Interviewer: The target is a bacterial mRNA interferase toxin of the RelE/StbE family, from a type II toxin-antitoxin system: MIKVVFTPHFRKSYKKLVKNSEKLKSVIHEKLKLFERNPLDPSLKNHNLKGKLKGYRAIVIGYDLRAIFRCEDEIVIFFDIGTHDEVYGG

The starting binder is a nanobody, numbered sequentially along its chain: EVQLVESGGGLVQTGDSLRLSCAASGSTSSINIMAWFRQAPGKQRELVARVTWLGFTHYADFAKVRFTISRDTAKQTVYLQMSSLRPEDTAVYYCAVLDETRQYWGQGTQVTVSS

Backbone model:
């Protein structure tokens, strides 16, 4: 299994998203657990990002949500989670 | 900096249970992963179990059935509940934490299981 860590920015975004939604929390957990088992699972739509986010990758969580990460050595670092506009618009 | 203090080790008999604790202090808000490793005499240090910031757990094969890792974020403490202990579980057990990329180690606690 890969080691997954979360930046302070990801943690803040996550807490805001799940504050009032146990269902959304469950969906996020399900996708992140799947990512840990098989990061190439087709349902994750794991892909490289381009432009100013070159070097980062994304997975689809569900609804309009994406999670943004990069790999460094044996560690995967998640930087942000949010809607398409929230994570790509910056 | 993060400082780690393990406790709960000792001498027990085959079949006994032990609960190890590791309290983290210092710059603990950055802690992502908390883990237990062990090292028996003449062997390499090996992962026993780890738990992520979201509470996801991972166990080495030898630990999956008999050991349970848990984490108390309010106390910044990680536990290892060990049951049905066997002589081959005799080792120094080390607490470890990972922030984003830096890993910190405790000094270890000895667990000895007699037959």
């Amino acid at each position: 299994m890969i080691k997954v860590v979360f930046t302070p920015h990801f943690r803040k975004s996550y807490k805001k998203l799940v504050k009032n939604s146990e269902k959304l929390k469950s969906v996020i957990h399900e996708k992140l657990k799947l990512f840990e088992r098989n990061p190439l699972d087709p349902s994750l739509k794991n892909h490289n990002l381009k432009g100013k986010l070159k070097g980062y990758r994304a997975i689809v969580i569900g609804y309009d949500l994406r999670a943004i990460f990069r790999c460094e050595d044996e560690i995967v670092i998640f930087f942000d989670i949010g809607t398409h506009d929230e994570v790509y618009g910056g | 900096e993060v400082q780690l203090v393990e406790s709960g080790g000792g001498l027990v008999q085959t079949g006994d249970s032990l609960r190890l604790s590791c309290a983290a202090s210092g710059s603990t808000s950055s802690i992502n992963i908390m883990a237990w490793f062990r090292q028996a005499p003449g062997k390499q240090r090996e992962l026993v179990a780890r738990v992520t910031w979201l509470g996801f757990t991972h166990y080495a094969d030898f630990a999956k059935v008999r050991f349970t890792i848990s984490r108390d974020t309010a106390k910044q403490t990680v536990y290892l509940q060990m049951s049905s202990l066997r002589p081959e579980d005799t080792a120094v057990y080390y607490c470890a934490v990972l922030d984003e990329t830096r890993q910190y180690w405790g000094q270890g606690t000895q667990v000895t299981v007699s037959s």

Where do they meet?

Designer: On a target strand running from K3 to F6, its flanking loops, and helical surfaces bearing R11, Y14, K15, H29, L32, K33 and E36. The binder's CDR1 lies along the strand, CDR2 sets hydrophobic side chains against the helices, and CDR3 reaches target T7. Every structure and outcome here is a computational estimate, and none has been measured.

Interviewer: The first step is N32W in the binder's CDR1. What happens?

Designer: The asparagine rests on target V5 and hydrogen-bonds to the F6 backbone. Tryptophan reduces predicted binding. The model finds no reliable pose, perhaps because the bulky ring cannot reproduce that bond.

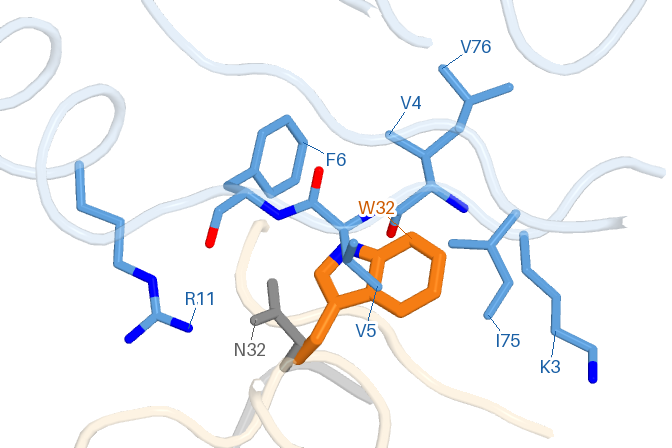
N32W overlaid on the earlier pose, with the old side chain gray, the new one orange, and target K3, V4, V5, F6, R11, I75 and V76 blue. The close-ups each come from a single predicted structure, whose polar contacts are dashed; the text follows the consensus of the predictions, so the two can differ.

Interviewer: And S29Q, in the same loop?

Designer: The serine's backbone hydrogen-bonds to target R11. Predicted binding is essentially unchanged, so serine stays. Glutamine keeps the bond, which needs no particular side chain.

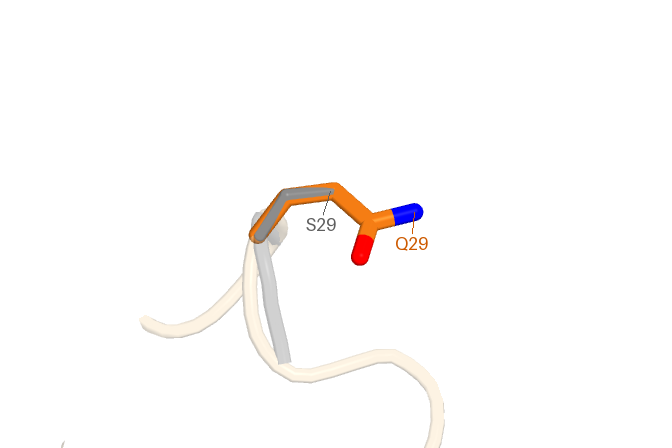
S29Q, with no target residue near enough to draw.

Interviewer: What about N32D?

Designer: This replaces the amide beside target V5 and F6 with a carboxylate, and it ranks worse. No dependable pose emerges. Aspartate is similar in size but cannot donate a side-chain hydrogen bond, which may be what the target backbone needs.

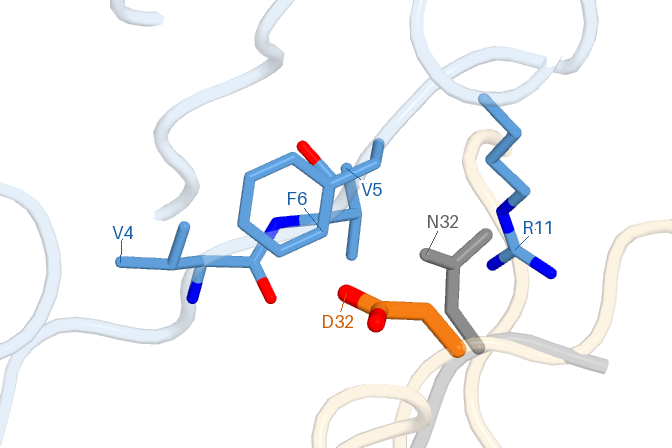
N32D beside target V4, V5, F6 and R11.

Interviewer: How does T52N in CDR2 fare?

Designer: The threonine only grazes target V4 and E36. The variant is far more likely to bind, by the model, and becomes the incumbent. Asparagine hydrogen-bonds to E36, probably because its amide reaches farther than threonine's hydroxyl.

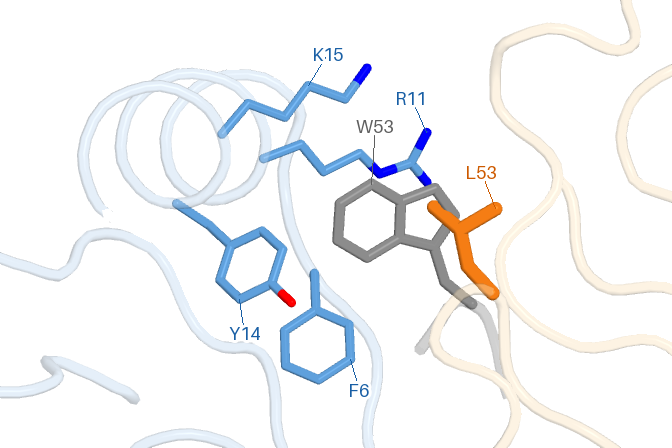
W53L overlaid on the earlier pose, with target F6, R11, Y14 and K15.

Interviewer: One step precedes that one: W53L, made on the starting design. What does it do?

Designer: The CDR2 tryptophan lies against target F6, R11, Y14 and K15. Leucine is inferior to the starting design by the score, and is not kept. Its pose is uncertain, but it plausibly covers too little of that broad surface. The incumbent therefore carries T52N alone.

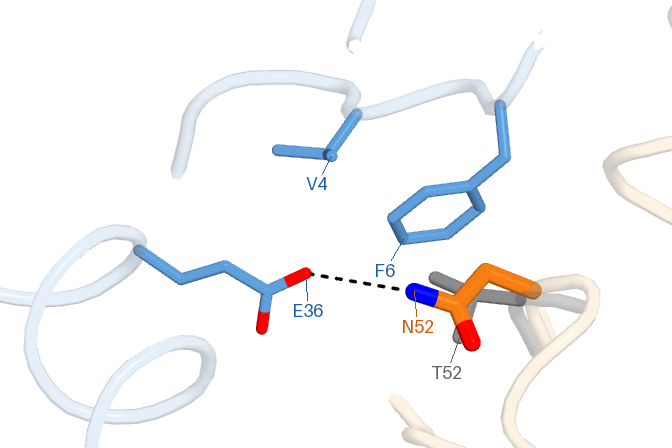
T52N beside target V4, F6 and E36.

Interviewer: From that incumbent, what does F56W do?

Designer: This CDR2 phenylalanine sits against target H29, L32 and K33. Tryptophan is predicted to destabilize the complex greatly. The binder cannot be placed with confidence; the double ring may be too large.

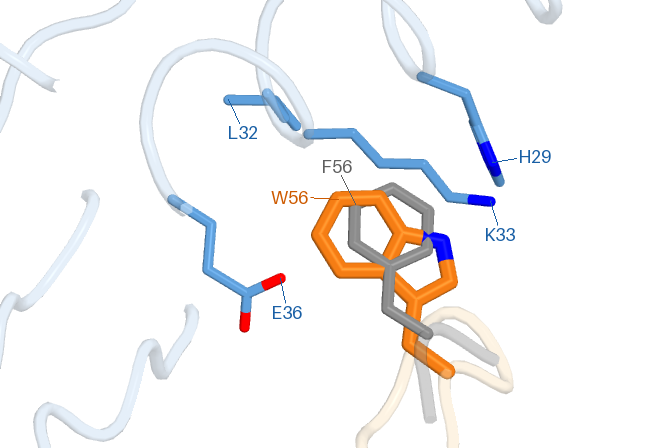
F56W with target H29, L32, K33 and E36.

Interviewer: And F56Y?

Designer: It adds a hydroxyl to the ring on that same helix, and ranks far worse. Again the pose is unresolved. Burying a hydroxyl without a partner could be costly, or there may be no room for it.

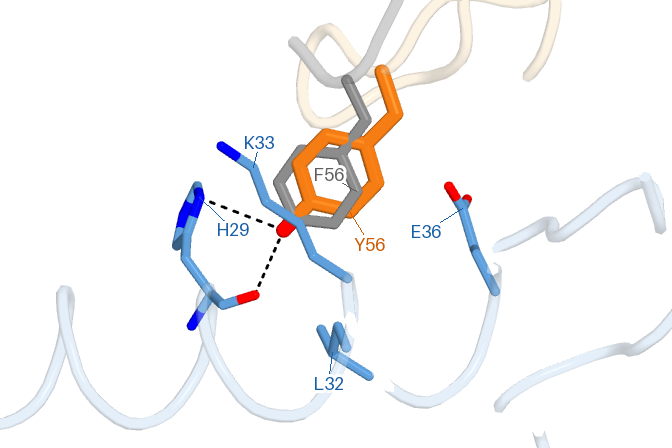
F56Y with target H29, L32, K33 and E36.

Interviewer: What comes of H58N+E100L?

Designer: Binder H58 contacts target M1, while binder E100 contacts target T7. Predicted binding is improved, and both changes join the incumbent. N58 only brushes target M1 and E36, and L100 covers target V5 as well as T7. Binder I31, through its backbone, and N32 also gain hydrogen bonds to target R11. Leucine may suit the hydrophobic strand face better than a charge does, but neither change can be credited alone.

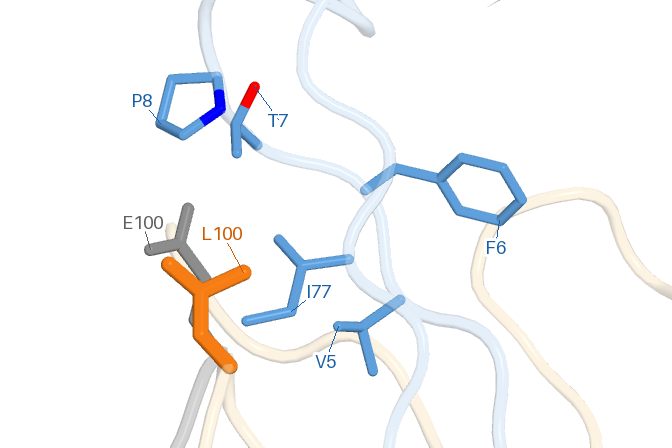
E100L with target V5, F6, T7, P8 and I77.

Interviewer: Then N32L+N58I?

Designer: Binder N32 now bonds to target R11 and the F6 backbone while touching V5; binder N58 skims target M1 and E36. The pair is far inferior by the score. There is no trustworthy pose. Leucine's inability to form those bonds fits the earlier changes at 32, though the isoleucine may contribute.

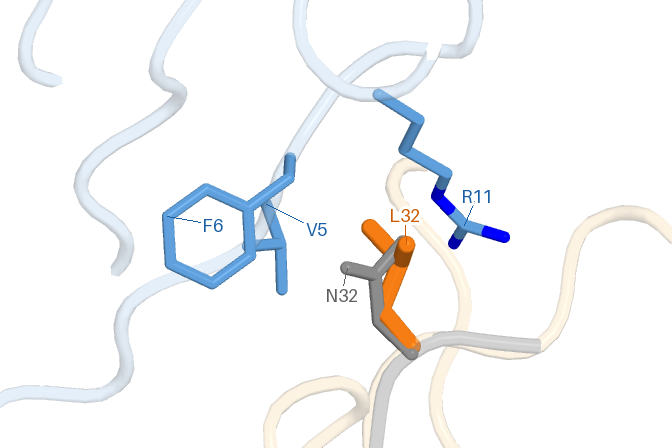
N32L overlaid on the earlier pose, with target V5, F6 and R11.

Interviewer: What does L100F do in CDR3?

Designer: The leucine rests on target V5 and T7. Phenylalanine sharply reduces predicted binding. It touches target T7 and P8 instead, and binder L98 loses contact with target V5 and I75. The larger ring seems to disturb its neighbor's packing.

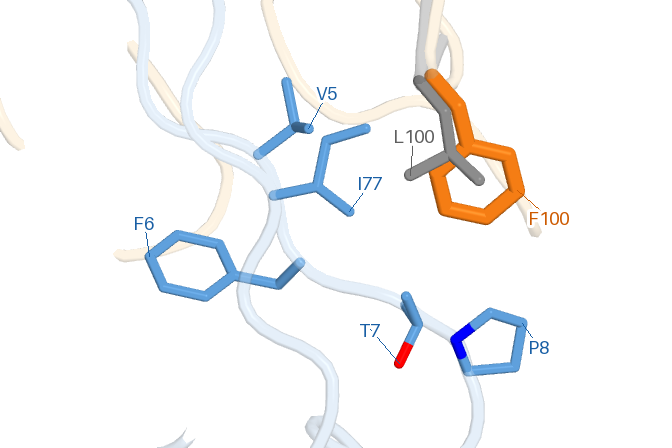
L100F with target V5, F6, T7, P8 and I77.

Interviewer: And N52K?

Designer: In this incumbent, the asparagine makes only glancing contact with target V4, F6 and E36. Lysine ranks far worse and yields no reliable pose. Despite the nearby negative charge, it may be too long for this spot.

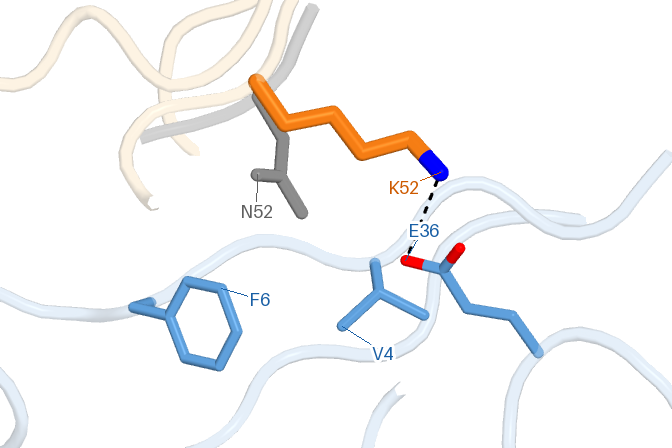
N52K beside target V4, F6 and E36.

Interviewer: How about N58Y?

Designer: The asparagine lightly touches target M1 and E36. Tyrosine ranks about the same, so the incumbent stands. It settles against M1 while binder L98 loses target V5, and those effects may cancel.

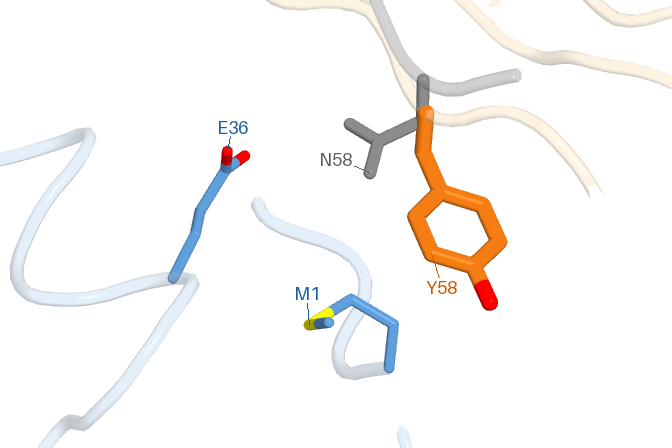
N58Y beside target M1 and E36.

Interviewer: What happens with I33V in CDR1?

Designer: The isoleucine lies on target K3 and V5. With valine, the design is less likely to bind, by the model. The shorter side chain keeps no steady target contact. Binder W53 gains target F10 but loses K15, and the hydrogen bonds from binder N32 and R50 to target R11 and the I2 backbone disappear. One methyl group apparently helps seat the wider interface.

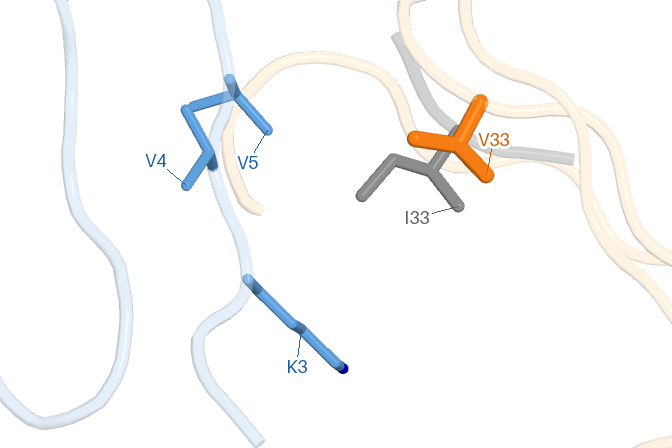
I33V with target K3, V4 and V5.

Interviewer: And F56I?

Designer: The phenylalanine spans target H29, L32 and K33. Predicted binding is greatly reduced. Isoleucine keeps L32 and K33 but misses H29, and binder L98 loses target I75. A branched side chain probably cannot match the flat ring's reach.

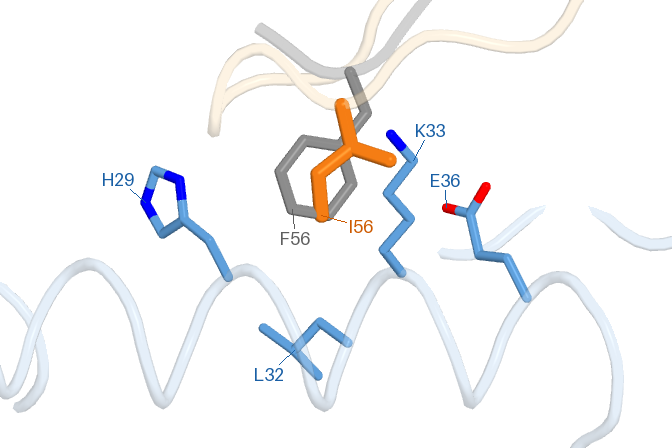
F56I with target H29, L32, K33 and E36.

Interviewer: What about Q103M in CDR3?

Designer: The glutamine just grazes target K3. Methionine is predicted to stabilize the complex and enters the incumbent. It touches K3 just as lightly, so the contacts do not explain the gain.

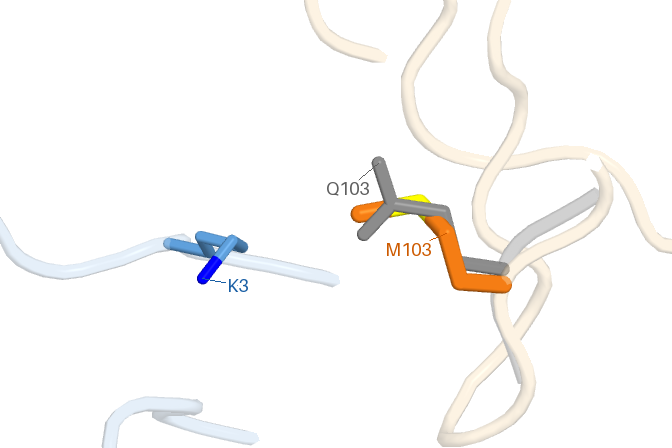
Q103M beside target K3.

Interviewer: How does L54I in CDR2 compare?

Designer: The leucine nestles against target F6 and Y14. Its isomer ranks worse. Isoleucine keeps both contacts and adds target H29, so lost contact is no explanation; branching nearer the backbone may fit less comfortably.

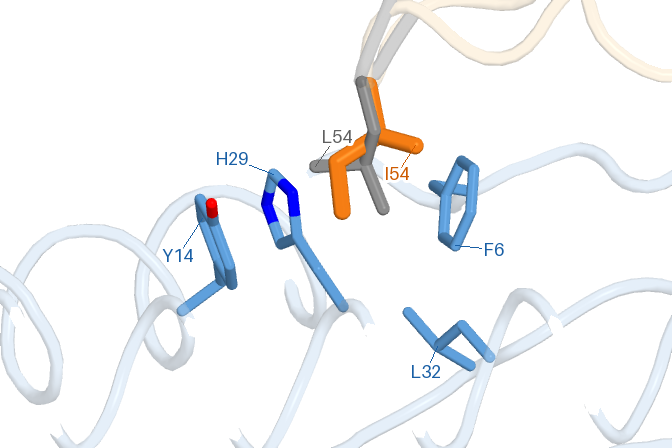
L54I with target F6, Y14, H29 and L32.

Interviewer: And F56I+N58S?

Designer: Binder F56 contacts target H29, L32, K33 and E36, while binder N58 brushes target M1 and E36. The pair is inferior by the score and is dropped. Serine hydrogen-bonds to E36 and binder N52 gains target F6, but isoleucine reaches only target L32 and K33. The additions apparently cannot make up for the missing ring.

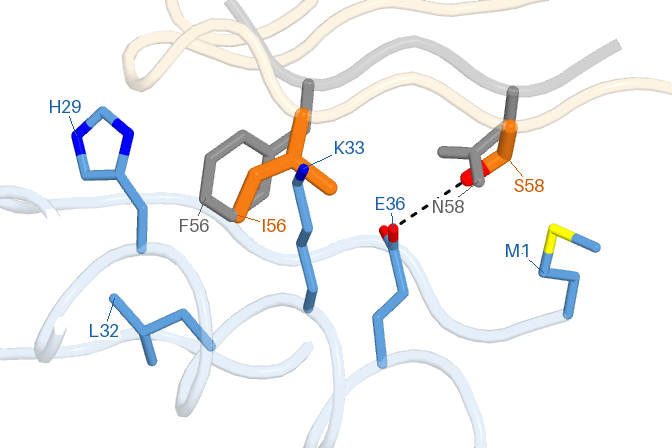
F56I+N58S with target M1, H29, L32, K33 and E36.

Interviewer: Which design is best overall?

Designer: T52N+H58N+E100L+Q103M, which ranks far better than the start, with a moderately confident predicted interface: EVQLVESGGGLVQTGDSLRLSCAASGSTSSINIMAWFRQAPGKQRELVARVNWLGFTNYADFAKVRFTISRDTAKQTVYLQMSSLRPEDTAVYYCAVLDLTRMYWGQGTQVTVSS

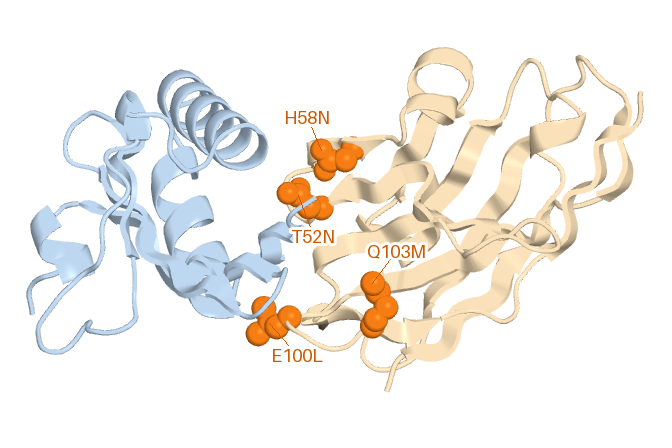
The final complex, with the target pale blue, the binder pale orange, and side chains that differ from the start as orange spheres.

Interviewer: What does this target want from a binder?

Designer: Along the target strand, the predictions favor asparagine at binder position 32 for hydrogen bonding, isoleucine at 33, and leucines at 98 and 100 around target V5, although L100 arrives only in a paired change. Against the helices, they favor the binder's broad W53 ring, leucine at 54 and plain phenylalanine at 56. Asparagine at 52, near target E36, gives the largest predicted gain, though its hydrogen bond does not persist in later models. Methionine is favored at 103 for unclear reasons, while 29 and 58 allow some variation.

The predictions argue against replacing the binder's amide at 32, shrinking 33 or 53, moving the branch at 54, placing lysine at 52 or phenylalanine at 100, and enlarging, hydroxylating or removing the ring at 56.